# Pairing with a strand between helices on a MerR family protein

An exposed β-strand offers a binder backbone hydrogen bonds, but water offers those too. A binder must also fit the surrounding side chains, covering greasy surface without stranding polar groups. The site on this bacterial MerR HTH family regulatory protein posed that problem, with hydrophobic strands flanked by partly polar helices.

Target sequence: MKYSVRTIEHEYSPSEVARVSGVSTSLQRDWRRRDVIKGRTDGWNKYDLSDVIRMTVMRAFTQSGISLETAESVSNLAVLPVIDELVRWDGVAVFTGDQLSAEQMERIRGAHVRGASGDEQFTFVALPEDEEGASAARLRNLADGERIMGMSGNFYGIALAHDLLAHRIAKLSPLPIIRFDVEVTAP

Starting minibinder, 66 residues: MSLEIARREKKGGWKWFLYLDDDDDEALLPAVIIFSKDASDEEIEKALEKIAKRYEKLGFKVKISS

All structures and binding outcomes here were model predictions, not experimental findings. A script chose swaps in the binder, and each variant was compared with the parent, the best design up to that point.

## p.Leu28Ile/p.Leu29Tyr

In a binder loop, Leu28 grazed the target's Gln63 and Arg168, and Leu29 grazed its Ala60. The variant ranked lower. It had no reliable pose, so contacts could not explain the loss.

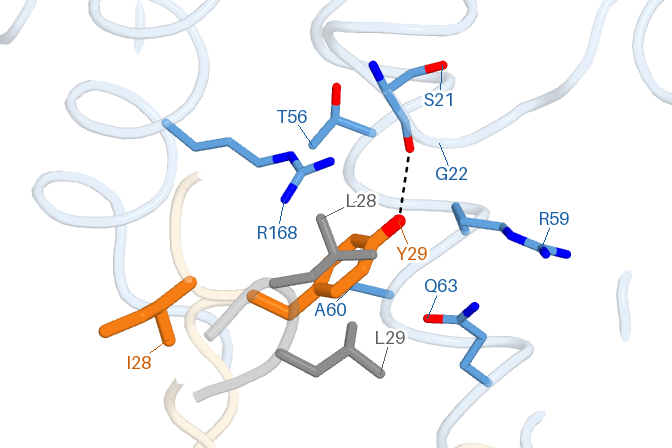
Close-up of p.Leu28Ile/p.Leu29Tyr near target Ala60, Gln63 and Arg168, with old side chains gray, new ones orange and target residues blue. These views use one predicted model apiece and draw its polar contacts as dashes; some don't hold up in repeat predictions, and the text doesn't count them.

## p.Lys11Asp/p.Ala27Gly

Neither Lys11 nor Ala27, both in binder loops, touched the target consistently. Predicted binding was greatly improved, and this variant became the parent.

Asp11 lay against target Asn141, Leu142 and Ala143 and hydrogen-bonded to the Leu142 backbone, while Gly27 made no lasting contact. The pose shifted, adding a backbone bond from binder Pro30 to target Ala161. Aspartate suits the exposed amides at the start of a helix, a plausible explanation, although glycine's flexibility may have contributed.

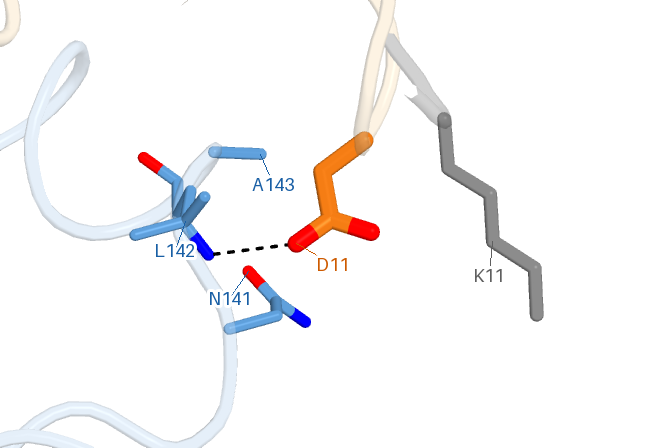
The p.Lys11Asp swap beside target Asn141, Leu142 and Ala143.

## p.Lys15Val/p.Phe35Leu

Lys15, on the binder's second strand, touched target Leu142 and formed a salt bridge with Glu146. Loop residue Phe35 rested on target Phe155 and Tyr156. The result was a large predicted loss, with no trustworthy pose. Removing either the charge or the aromatic ring could have been responsible.

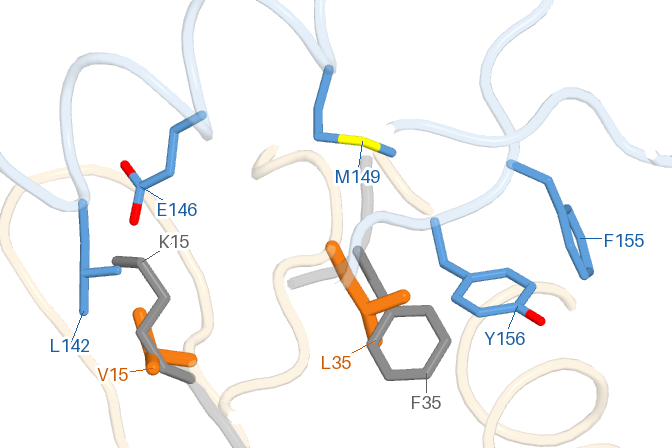
The p.Lys15Val/p.Phe35Leu swaps with target Leu142, Glu146, Phe155 and Tyr156.

## p.Val32Ile/p.Phe60Tyr

Val32, on the binder's third strand, paired with the target's Ala159 backbone and touched its Leu142. Phe60, on the fourth strand, had no regular partner. Predicted binding was essentially unchanged, and the parent stayed. The longer Ile32 also reached target Phe122, without evident benefit in this pairing; Tyr60 remained off the interface.

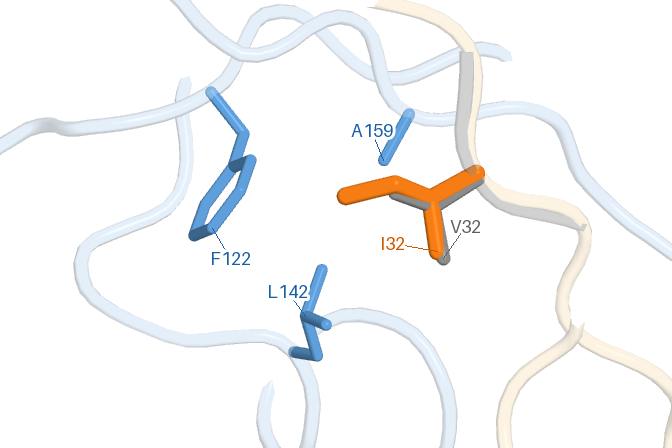
The p.Val32Ile swap among target Phe122, Leu142 and Ala159.

## p.Ala31Ile/p.Ile34Val

On the third strand, Ala31 brushed target Ser64 and Ile158 through Leu160. Ile34 touched target Phe124, Leu142 and Met149 and paired with the Gly157 backbone. This variant ranked about level and was not kept. Ile31 settled against target Ala60 and Leu160, while Val34 lost Leu142, so the two may have offset each other.

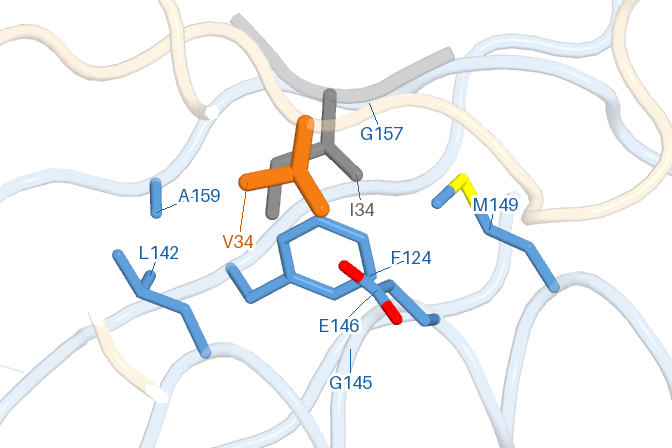
The p.Ile34Val swap near target Phe124, Leu142, Met149 and Gly157.

## p.Asp11Lys/p.Leu28Arg

Binder Asp11 bonded to the target's Leu142 backbone, and Leu28 now leaned on target Leu164. The variant was far inferior by the score.

Lys11 found no stable partner, Arg28 only skimmed target Arg168, and the shifted pose lost the bond to target Ala161. This supported a role for Asp11, though placing arginine near arginine may also have hurt.

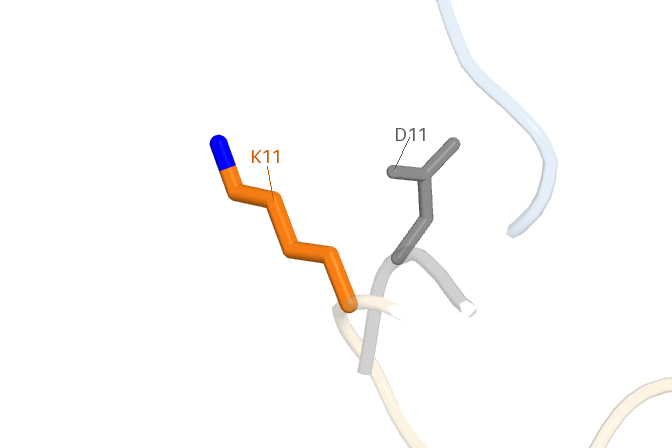
The p.Asp11Lys swap, with the old binder laid onto the new pose and no target residue close enough to draw.

## p.Pro30Ser/p.Ile34Val

Pro30, just before the binder's third strand, bonded to the target's Ala161 backbone and nestled against Leu164 and Leu165. Ile34 covered target Phe124, Leu142 and Met149. Predicted binding was sharply reduced.

Ser30 merely brushed target Leu160 and Leu164. In the altered pose, Val34 moved toward target Gly145 and Glu146, and binder Asp11 lost Leu142. Since Val34 had been tolerated once, losing proline's rigid, nonpolar ring seemed the likelier cause.

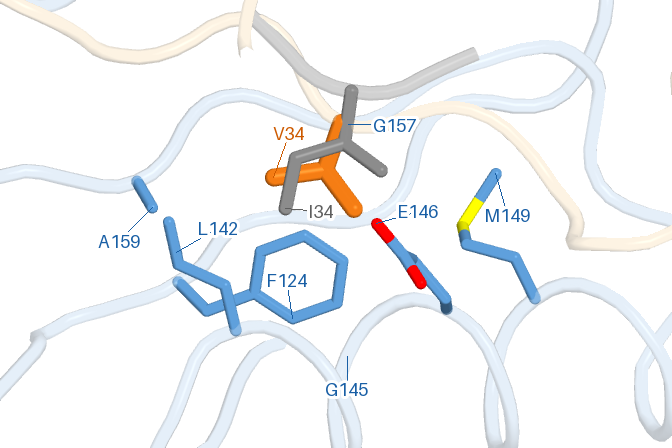
The p.Ile34Val swap with target Phe124, Gly145, Glu146 and Gly157.

## p.Val32Ile/p.Ile51Val

Binder Val32 touched target Leu142 and paired with Ala159, while Ile51, in the binder's helix, pressed on target Ser64. The variant ranked higher and became the parent.

Ile32 again reached target Phe122, Val51 made only light contact, and binder Ile33 gained target Tyr156. Because Ile32 had brought no gain alongside Tyr60, the smaller helix residue, or the combination, perhaps let the binder seat better.

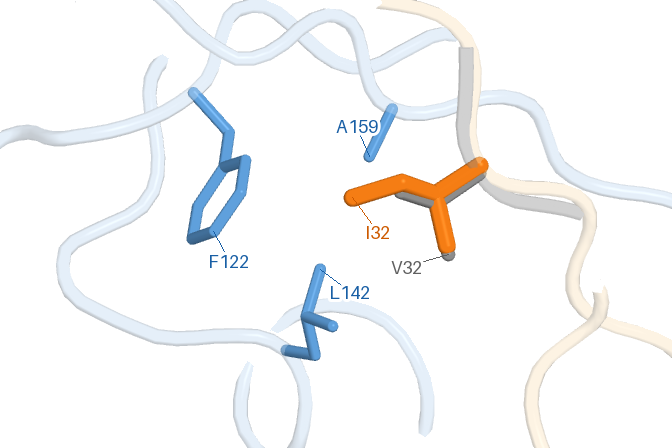
The p.Val32Ile swap beside target Phe122, Leu142 and Ala159.

## p.Ala31Ile/p.Ile34Val

In this parent, Ala31 still brushed target Ser64 and Ile158 through Leu160, and Ile34 touched target Phe124 and Met149. This time the pair was expected to give a weaker binder.

Ile31 again met target Ala60 and Leu160, and Val34 kept its partners. However, binder Ile33 lost target Tyr156, and binder Phe35 and Ala39 lost target Phe155. The effect of these swaps apparently depended on their neighbors.

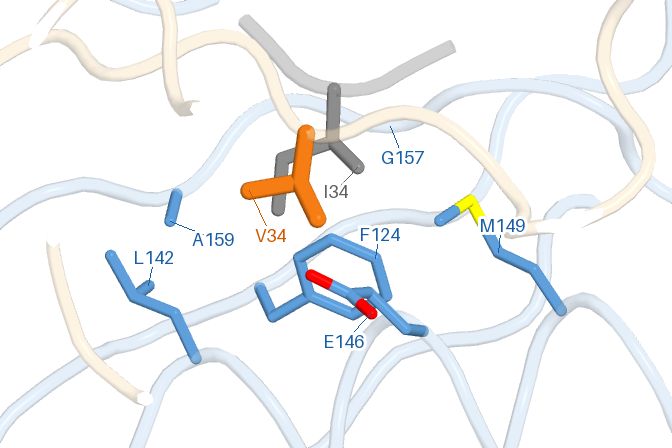
The p.Ile34Val swap near target Phe124, Met149 and Gly157.

## p.Lys10Ile/p.Ser36Pro

Lys10, on the binder's first strand, lay against target Leu142, and loop residue Ser36 shared a backbone bond with target Phe155. The variant ranked much lower.

Ile10 hardly reached Leu142, Pro36 moved to target Met149, and binder Asp11 lost its hold as the pose changed. Proline lacks an amide hydrogen and restricts the backbone, either of which might have disturbed this loop.

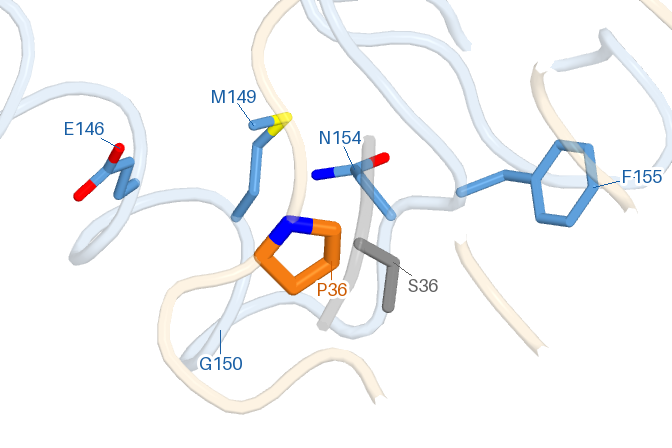
The p.Ser36Pro swap near target Met149 and Phe155.

## p.Ile34Val/p.Ser36Pro

Binder Ile34 touched target Phe124 and Met149, while Ser36 bonded to target Phe155. A large predicted loss followed.

The binder shifted, with Val34 toward target Gly145 and Glu146 and Pro36 again on Met149 instead of Phe155. The repetition implicated proline, although it was never tested alone.

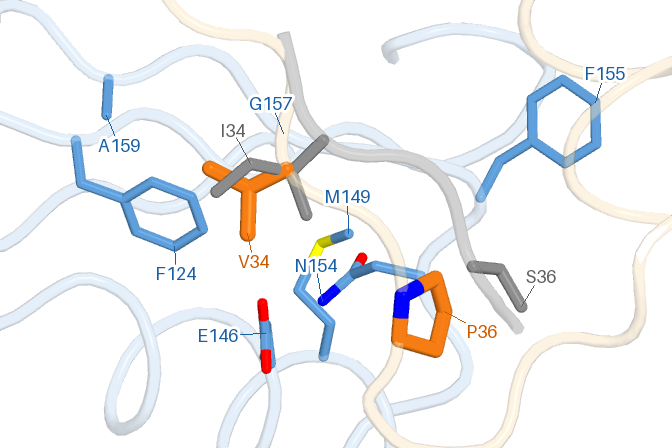
The p.Ile34Val/p.Ser36Pro swaps with target Phe124, Glu146, Met149 and Phe155.

## p.Pro30Val/p.Ile32Val

Binder Pro30 engaged target Ala161, Leu164 and Leu165, and Ile32 spanned target Phe122 and Leu142. This variant was expected to be a much weaker binder.

Val30 lost the backbone bond and both leucines, and Val32 no longer reached Phe122. Earlier parents had managed with Val32, suggesting that hydrophobicity alone could not replace proline's shape.

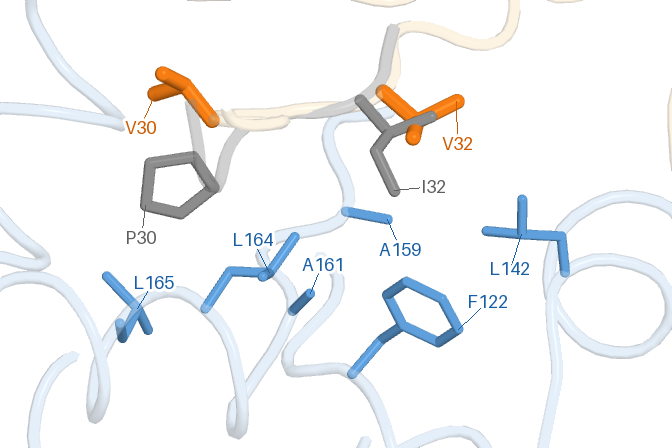
The p.Pro30Val/p.Ile32Val swaps with target Phe122, Leu142, Ala161, Leu164 and Leu165.

## p.Lys15Arg/p.Glu26Pro

Binder Lys15 formed a salt bridge with target Glu146, as did loop residue Glu26 with target Lys171. By the score, the variant was markedly inferior.

Arg15 preserved its bridge, but Pro26 had no steady partner, and in the new pose binder Leu28 and Pro30 lost their links to target Leu164 and Ala161, respectively. A stiffened loop stripped of a charge was a plausible cause, though arginine's bulk could not be excluded.

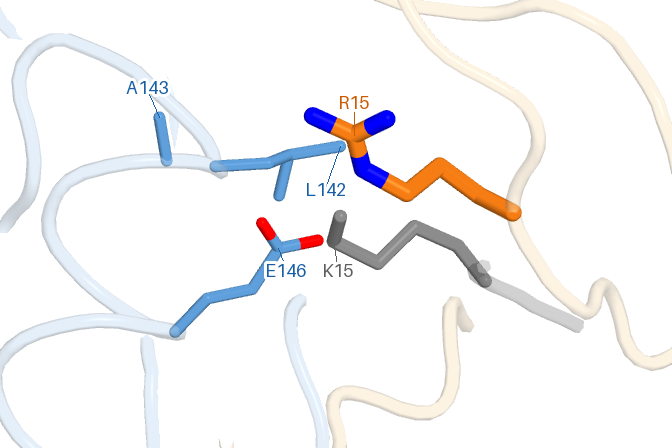
The p.Lys15Arg swap beside target Leu142, Ala143 and Glu146.

## p.Ile33Val/p.Val51Met

Ile33, on the binder's third strand, rested on target Tyr156 and Ile158. Helix residue Val51 lightly touched target Gln63, Ser64 and Tyr156. Predicted binding fell steeply, and no dependable pose emerged. Less strand packing or crowding by methionine was possible, but no contacts could settle it.

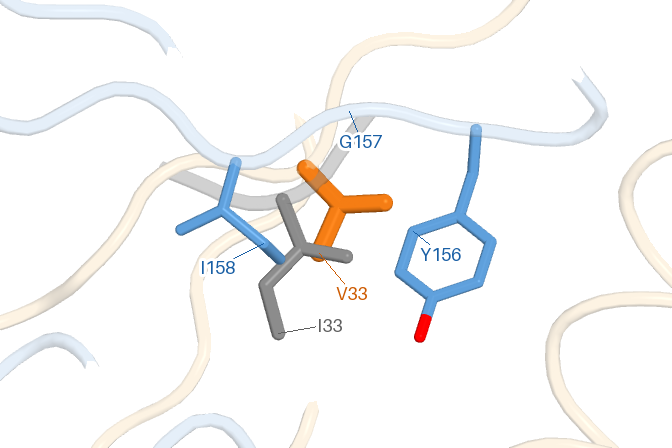
The p.Ile33Val swap near target Tyr156, Gly157 and Ile158.

## p.Pro30Ile/p.Arg54Thr

Binder Pro30 met target Ala161, Leu164 and Leu165, while helix residue Arg54 lay across target Gln63 and Gly65. The variant ranked far below its parent. Its pose was too uncertain to interpret, but the result matched the other replacements of Pro30.

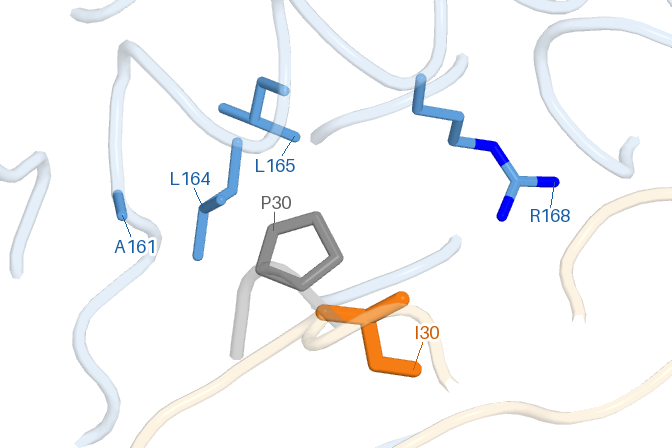
The p.Pro30Ile swap near target Ala161, Leu164 and Leu165.

## p.Arg54Ser/p.Leu58Asn

In the binder's helix, Arg54 touched target Gln63 and Gly65, and Leu58 grazed target Arg59 and Gln63. The pair brought a predicted gain and was kept.

Ser54 hydrogen-bonded to the backbone of target Thr62, Gln63 and Gly65. Asn58 bonded to target Arg59 and touched Gln63, while binder Tyr55 gained a bond to target Ser64. Compact polar side chains probably suited this helix end, though neither swap was isolated.

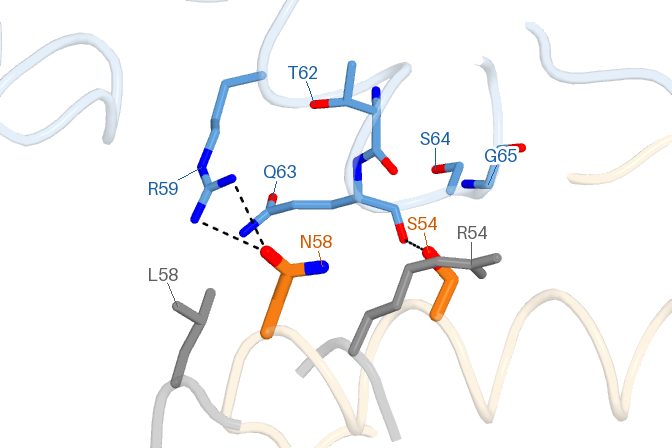
The p.Arg54Ser/p.Leu58Asn swaps with target Arg59, Thr62, Gln63, Ser64 and Gly65.

## What the predictions favored

That last variant was the best overall, ranking far above the start with a confidently predicted interface. It carried p.Lys11Asp/p.Ala27Gly/p.Val32Ile/p.Ile51Val/p.Arg54Ser/p.Leu58Asn.

Final sequence: MSLEIARREKDGGWKWFLYLDDDDDEGLLPAIIIFSKDASDEEIEKALEKVAKSYEKNGFKVKISS

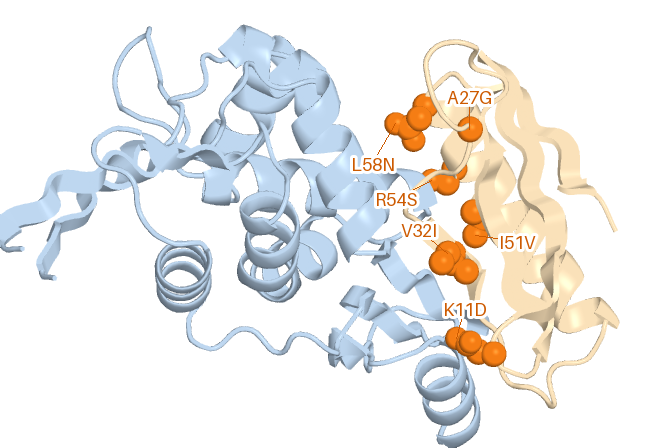
The final complex, with the target pale blue, the binder pale orange and side chains that differ from the start as orange spheres.

The predictions favored a binder strand paired with target Gly157, Ala159 and Ala161. Binder Pro30 met the target's Leu164 and Leu165, and isoleucines at binder positions 32 to 34 covered its Phe122, Phe124, Leu142, Tyr156 and Ile158. Binder Phe35 and a compact Val51 adjoined target Tyr156.

Around that core, they favored polar partners: binder Asp11 at the target's Leu142 backbone, Lys15 opposite target Glu146, an acidic loop near target Lys171, and Ser54 and Asn58 along target Arg59 to Gly65.

Because swaps came in pairs, the warnings remained inferences. The predictions argued most consistently against replacing binder Pro30 or putting proline at position 36, and more tentatively against losing Asp11, the charges at positions 15 and 26, or hydrophobic bulk at positions 33 to 35.